# A helical minibinder against a Coemansia oxidized purine nucleoside triphosphate hydrolase

The binder covers a surface of the Coemansia oxidized purine nucleoside triphosphate hydrolase that runs across a group of β-strands and on to the C-terminal helix and tail. It is a 77-residue minibinder, with two helices joined by a short loop. All structures and binding outcomes here are predicted by computation, and none is measured.

Target sequence: MSQKYYTLIFPFSESEDKILLGRKKRGIGKGLWNGFGGKLERHESVAECAVRELHEECGLKANDLVYMGVLHMNCISGVGNTVIFVYRADTYVGEITESDEMYPQWFDVGSIPYNEMYEEAVLWWPILLDKERPQFTASFMFDGDKLVSHKLIDSKQGIIASEMHDILKGAQSEIDF

Starting binder sequence: MKRERREREEDEEIIEIIKELIKEFKVIRKELSKLAKSGADTKELIQLAHLQFELYEALPDLIERRRERERERRERQ

Predicted starting complex, target first:
């Protein structure tokens, strides 16, 4: 079974402390808020995919991208695993436009609608929203659509998994992930 | 050699392996970030993302080995 590769990109308004999300209008995830993105196509880079999907889904064209991290979405069966490259955009041009697939809306970063998002979002979005923009690596293990475990590392805190904290007690202050 | 000396040497070896894996993880994170920002070489970016994940998955076994050794030490007291 082949691995699938996706992008997610989130426009931010730093001056207003807001993030742009889209509510899915049809298909899988209908009614949920998320960033913009889609499946990597054969003839493009990951960064090109992020820019293309943002423009297609909400009309914005990102000028510069900030790489935020990677999500590994794994199935316990080993089938249907996906990898998602995550970006933010702080500079962009164009007019925000509702598409057939997405209804875009600005949210205050202090008022994220987690109960209208995928279950795992609450676990990694605090890192996404951190103003120091730490890079992260996360993995989520699913049994069907049920989240059964996760791991998260970011470049700011150095220790995300509590078990690593215990092992590294003597060197903890000098170890940064 | 005595059991306690062997156990101490094994603990030190495990800690050093963990430190080396974390170093490699940071190196890969830095290179992955560089490729992701430039938009260059999608194949290498994907390979690094998988390698980074594989290094991260190695840590739980080492953590569990250290925890087991700590439990065994406490039970012998």
């Amino acid at each position: 079974m082949s691995q699938k590769y996706y992008t997610l990109i989130f426009p931010f308004s730093e001056s207003e402390d807001k993030i742009l999300l889209g509510r899915k209008k049809r298909g899988i995830g209908k009614g949920l808020w998320n960033g913009f993105g889609g499946k990597l196509e054969r003839h493009e880079s990951v960064a090109e995919c992020a820019v293309r999907e943002l423009h297609e889904e909400c009309g914005l064209k990102a000028n510069d991208l900030v790489y935020m991290g990677v999500l590994h979405m794994n199935c316990i069966s080993g089938v249907g695993n996906t990898v998602i490259f995550v970006y933010r955009a702080d500079t962009y041009v164009g007019e925000i436009t509702e598409s057939d697939e997405m209804y875009p809306q600005w949210f205050d970063v202090g008022s994220i609608p987690y109960n209208e998002m995928y279950e795992e979002a609450v676990l990694w979005w605090p890192i996404l929203l951190d103003k120091e923009r730490p890079q992260f690596t996360a993995s989520f293990m699913f049994d069907g659509d049920k989240l059964v475990s996760h791991k998260l590392i970011d470049s700011k805190q150095g220790i995300i998994a509590s078990e690593m904290h215990d092992i590294l007690k003597g060197a903890q202050s000098e170890i940064d992930f | 050699m005595k059991r306690e000396r062997r156990e101490r040497e094994e603990d030190e070896e495990i800690i050093e392996i963990i430190k080396e894996l974390i170093k490699e993880f940071k190196v890969i994170r830095k290179e992955l970030s560089k490729l992701a920002k430039s938009g260059a070489d999608t194949k290498e970016l994907i390979q690094l993302a998988h390698l980074q994940f594989e290094l991260y998955e190695a840590l739980p076994d080492l953590i569990e080995r250290r925890r087991e050794r700590e439990r065994e030490r406490r039970e012998r007291q």

Each mutant is built on and compared with the template, meaning the best design so far.

## Helix 1 and the target's strands and tail

With K19I, R29T, G39R and T42F introduced, the predicted affinity of the binder for the target falls. Binder R29 lies against target S155 and F177 and hydrogen-bonds to the F177 backbone, whereas the shorter T29 engages target Q135 instead. Binder I19 rests on target I175, and in the loop, R39 forms a salt bridge with target E48 while F42 meets target Y5 and L40. Despite these additions, the binder shifts and its F25 leaves target I153. Losing the link to the tail or enlarging the loop residues could be responsible.

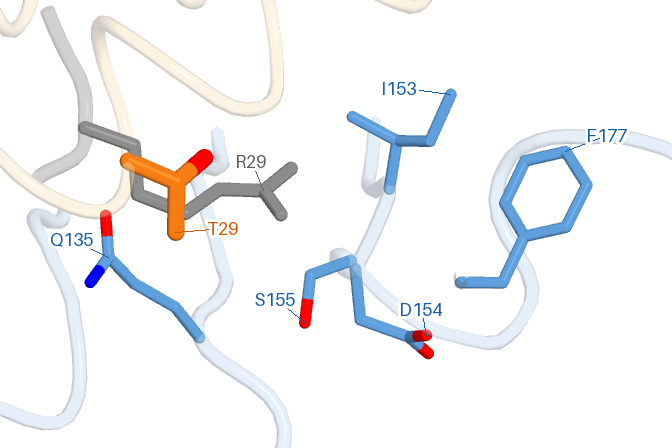
R29T is shown near target Q135, S155 and F177, with the old side chain in gray, the new one in orange and target residues in blue. In every panel, a dashed line is a polar contact in that particular model; some don't hold up in repeat predictions, and the text doesn't count them.

The S33T/Q52E/E57R/R67L mutant underperforms the template in predicted binding. Binder T33 and E52 preserve the hydrogen bonds to target Q135 and T137, respectively. E57R, however, removes a salt bridge with target K151 and puts a positive charge in place of its acidic partner, while R67L gives up contact with target E163. The charge reversal is a plausible cause, although it is not tested alone.

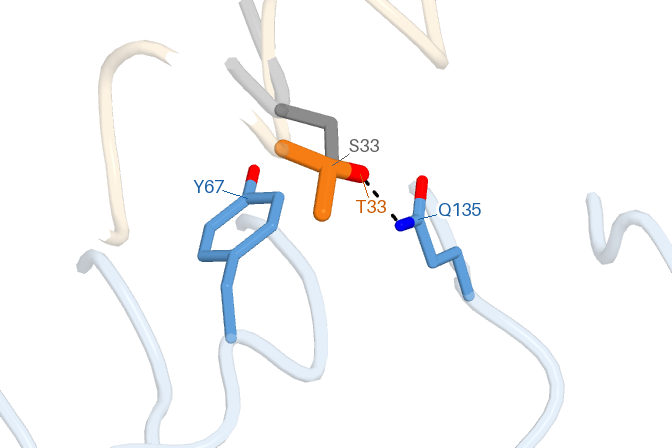
S33T is shown with target Y67 and Q135.

With F25Y and A36L in place, predicted binding falls sharply. No reliable complex emerges, so the new contacts are unknown. In the template, binder F25 lies on target T137 and I153, while A36 sits against target Y67 and Y87 and hydrogen-bonds to Y87 through its own backbone. Both substitutions add bulk, and leucine may not fit where alanine lets the backbone approach so closely.

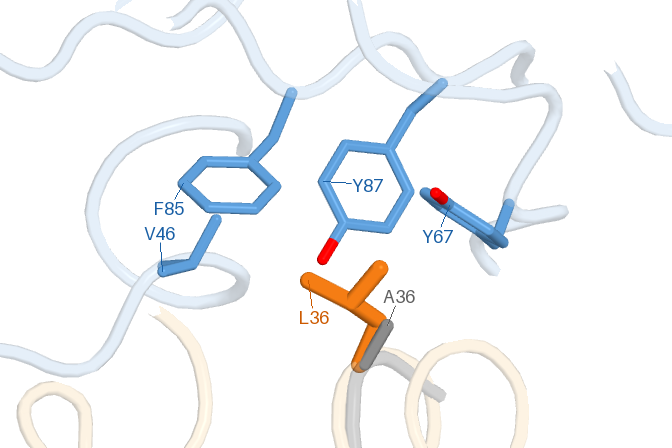
A36L is shown with target V46, Y67, F85 and Y87.

## The loop between the helices

With T42S introduced alone, predicted affinity rises, and this mutant becomes the template. Threonine and serine at this binder loop position both merely graze target L40, E44, S45 and V46. Farther away, binder Y56 gains a hydrogen bond to the backbone of target L152. The local contacts do not explain the gain, though removing a methyl group may let the loop settle more easily, consistent with the poorer showing of the mutant carrying bulky F42.

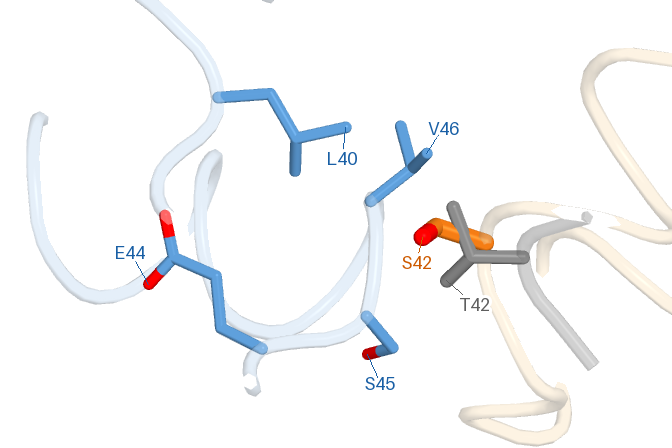
T42S is shown with target L40, E44, S45 and V46.

The E16R/A36N/G39F/R66W mutant falls far short of the template in computed binding, and its position on the target cannot be assigned with confidence. E16R should relieve repulsion from target E174, but the other substitutions enlarge binder residues that face the target: A36 at Y67 and Y87, G39 near S45, and R66 on I167. Replacing A36 again coincides with a large loss, which suggests limited room there without proving it.

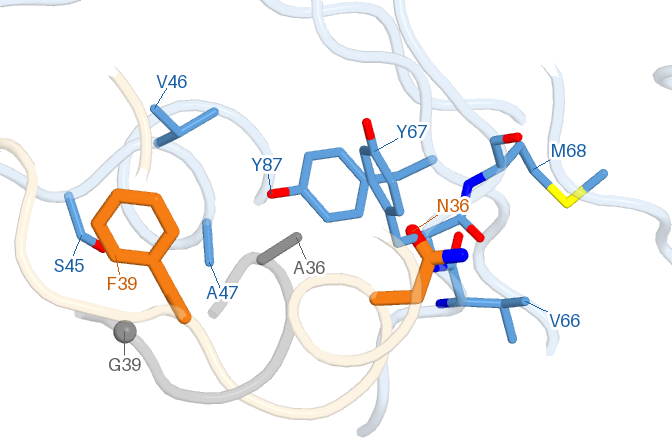
A36N and G39F are shown near target S45, Y67 and Y87, with the mutant superimposed on the template's pose.

## Helix 2 and the target's C-terminal helix

With R67K and E70Q in place, predicted binding stays about level, and the template is retained. Binder R67 hydrogen-bonds to the backbone of target E163 and touches target I167, whereas K67 holds no lasting contact. Binder Q70 only brushes target E174, which gains a salt bridge with binder R66 but also has the like-charged binder D11 nearby. These peripheral exchanges appear either to cancel or to matter little.

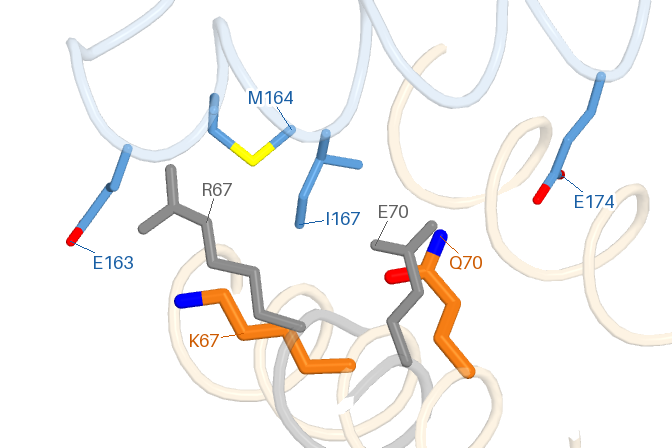
R67K and E70Q are shown with target E163, M164, I167 and E174.

With F53Y and P60Y introduced, modelled affinity rises, and both are carried forward. Binder Y53 keeps the ring's contact with target H72 and S139, and its hydroxyl allows a hydrogen bond to target N74. Binder P60 scarcely reaches target K151, but Y60 lies against K151, I153 and I160. Removing a proline may also steady helix 2, since proline lacks the amide hydrogen used in helical hydrogen bonding. Either substitution, or both, could supply the gain.

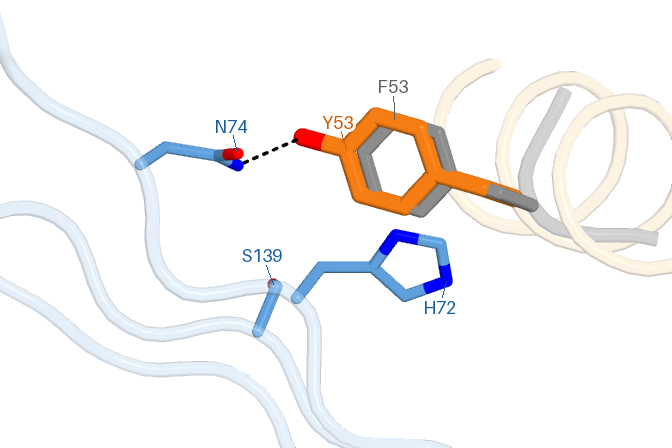
F53Y is shown with target H72, N74 and S139.

The I15L/R66Y mutant roughly matches the template in predicted binding and is not retained. Binder L15 touches target A171 as isoleucine does, and Y66 takes over the arginine's contact with target I167. Each replacement offers nonpolar surface to the same partner on the target helix, which fits the lack of change.

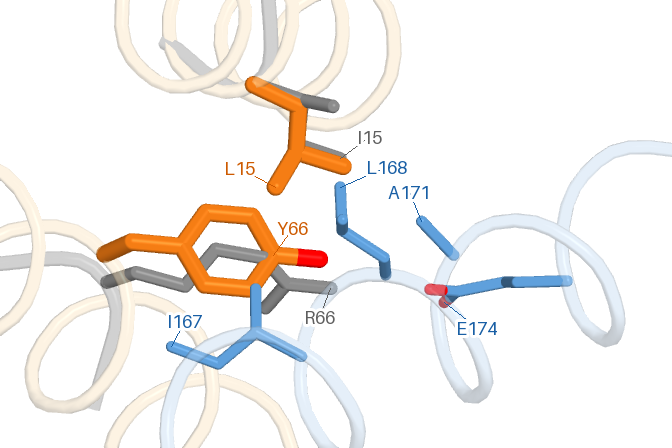
R66Y and I15L are shown with target I167, L168, A171 and E174.

## The helix faces flanking the loop

With R8K, I22V, L32V and L45S in place, predicted binding drops steeply. Binder K8 barely reaches target E174, V22 maintains contact with target M164, and V32 meets target Y67. Binder L45 covers target V46 and F85, but the small, polar S45 touches only F85. Nearby, binder L35 moves onto target Y67, F85 and Y87, while binder A36 loses its Y67 contact and Y87 hydrogen bond, and binder S33 loses its bond to target Q135. Removing the leucine from a hydrophobic patch may unseat this end of the binder, although the other substitutions could contribute.

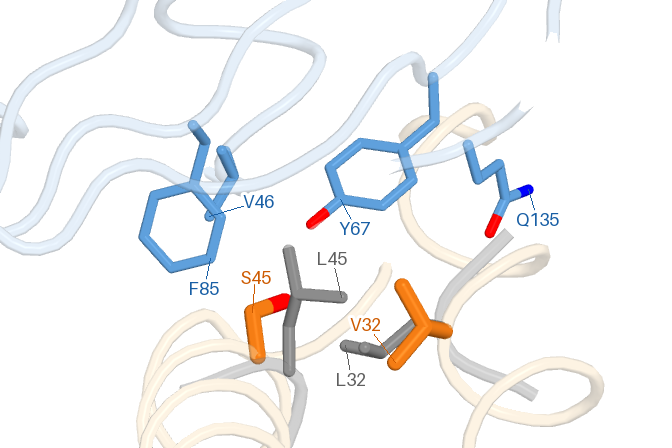
L45S and L32V are shown with target V46, Y67, F85 and Q135.

With F25H, K37T, G39T and R66L introduced, computed affinity rises, and all four enter the template. In the binder loop, T37 and T39 rest on target L65 and E48, where the previous residues make only glancing contacts with the target. Binder L66 stays on target I167, a suitable partner for an aliphatic side chain. Binder H25 has less contact with target I153 than phenylalanine does, while binder I22 gains target I175 and F177. The threonines may add contact without the bulk of the arginine or phenylalanine tried at binder position 39, but no substitution can be credited individually.

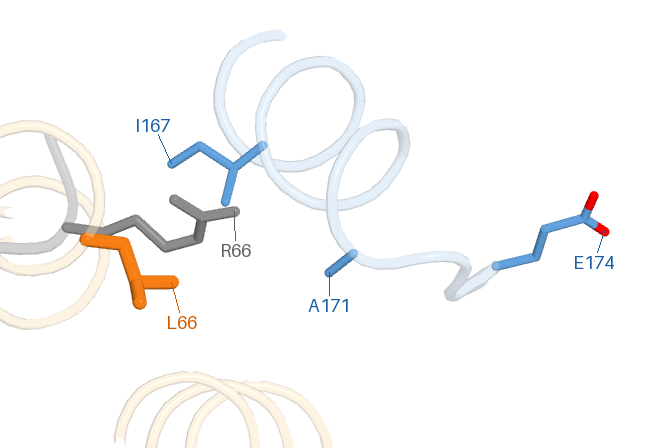
R66L is shown with target I167, A171 and E174.

## Helix 2 from the strands to the rim

The E64M mutant parallels the template in predicted binding and is set aside. Neither glutamate nor methionine at this binder position makes a persistent contact with the target, so the added hydrophobic surface has no partner. Binder K26 loses contact with target F177 at no evident cost.

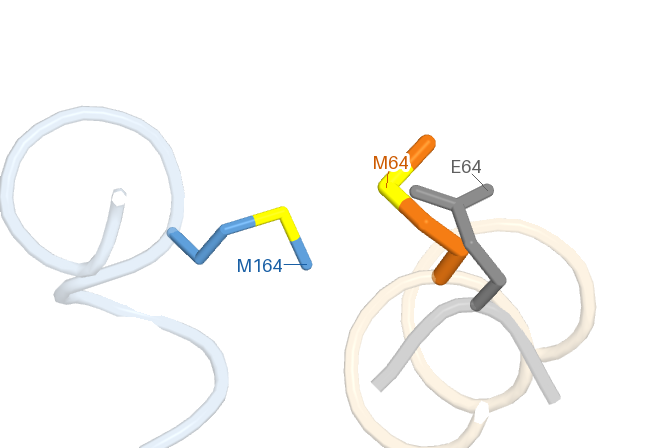
E64M is shown with target M164.

With E12R and Y56L in place, predicted binding rises, and this mutant becomes the template. Binder position 12 has no steady target contact before or after. Binder L56 retains the tyrosine's contacts with target K151 and I153 and adds T137 and A138. On helix 1, binder H25 and R29 gain hydrogen bonds to target T137 and Q135, respectively, and L32 meets target V70. A smaller residue at position 56 may let the binder sit closer, although E12R could also act through overall charge or helix stability.

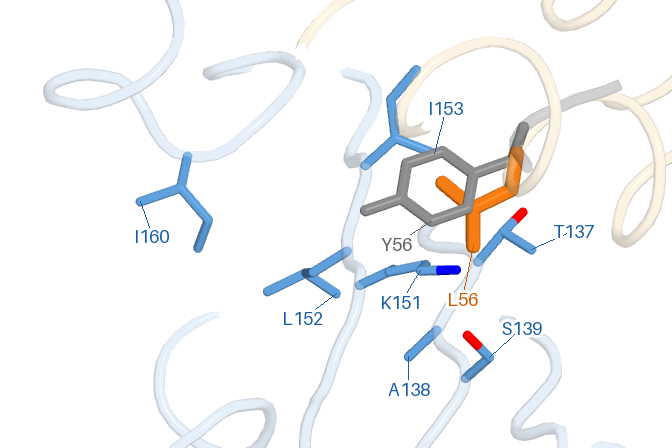
Y56L is shown with target T137, A138, K151 and I153.

With I46A and R67I introduced, modelled affinity holds about steady, and neither is kept. Binder A46 still touches target Y5 but no longer reaches F85, and binder T39 and S42 lose their contacts with target E48 and V46. At the other end of helix 2, binder I67 trades target E163 for M164 while staying on I167. Added hydrophobic contact there may offset the losses near the loop, or both effects may be small.

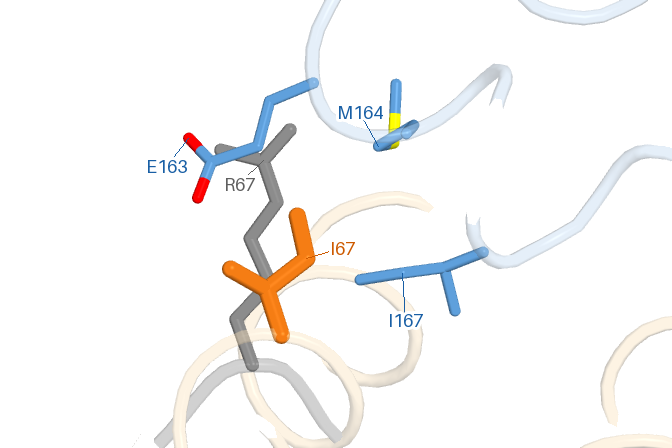
R67I is shown with target E163, M164 and I167.

The L56T mutant performs much like the template in predicted binding, so leucine stays. Binder T56 keeps contact with target I153 but gives up T137, A138 and K151, and the hydrogen bond between binder H25 and target T137 disappears. This single substitution suggests that leucine's extra contacts are dispensable. If position 56 contributes to the earlier gain, removal of the large ring is the likelier reason.

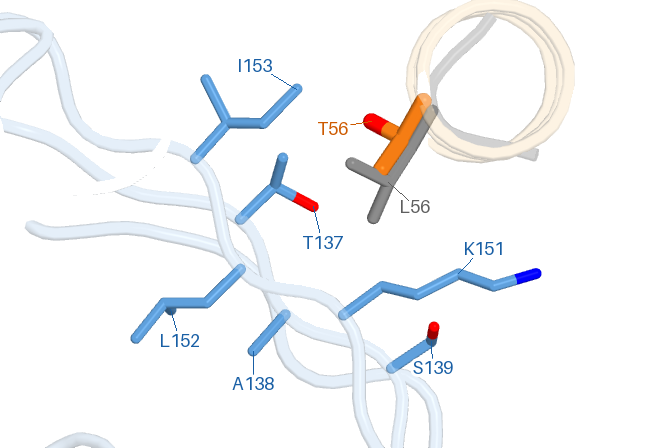
L56T is shown with target T137, A138, K151 and I153.

With K26S and R67K in place, predicted binding stays roughly level, and the template is unchanged. Binder S26 loses the lysine's salt bridge with target D176 and its contact with F177. Binder K67 forms a salt bridge with target E163 and remains on I167. The charge pair at the target's tail thus seems either minor or replaceable.

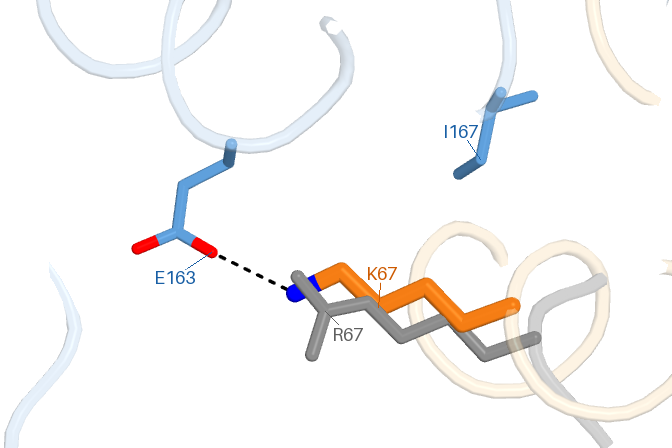
K26S's partner substitution, R67K, is shown with target E163 and I167.

## The interface as a whole

The best design carries E12R, F25H, K37T, G39T, T42S, F53Y, Y56L, P60Y and R66L. It is predicted to bind far better than the starting design, with a confidently modelled interface.

Final binder sequence: MKRERREREEDREIIEIIKELIKEHKVIRKELSKLATSTADSKELIQLAHLQYELLEALYDLIERLRERERERRERQ

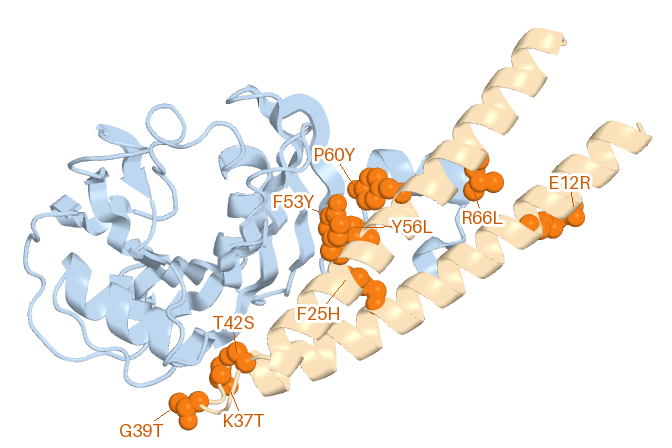
The final complex is shown with the target in pale blue, the binder in pale orange and side chains that differ from the start as orange spheres.

The predictions favor close hydrophobic packing near the binder loop, with A36 against target Y67 and Y87 and L45 over target V46 and F85. In the loop itself, they favor small polar residues: serine at 42, the only gain isolated to one substitution, and threonine at 37 and 39.

Across the strands, the favored binder has Y53 bonding to target N74, a modest side chain at 56 on target I153, and acidic E57 and aromatic Y60 beside target K151. Binder H25 and Q52 hydrogen-bond to target T137, and R29 reaches both target Q135 and the tail. Aliphatic binder residues I18, I22, L59, I63 and L66 cover the target's hydrophobic C-terminal region, while binder positions 26, 64 and 67 appear tolerant of change.

The predictions disfavor mutants that enlarge binder A36, put bulky side chains at 39 or 42, shorten R29, make position 45 small and polar, or place a positive charge at 57. Each of these cautions is an inference from mutants carrying several substitutions.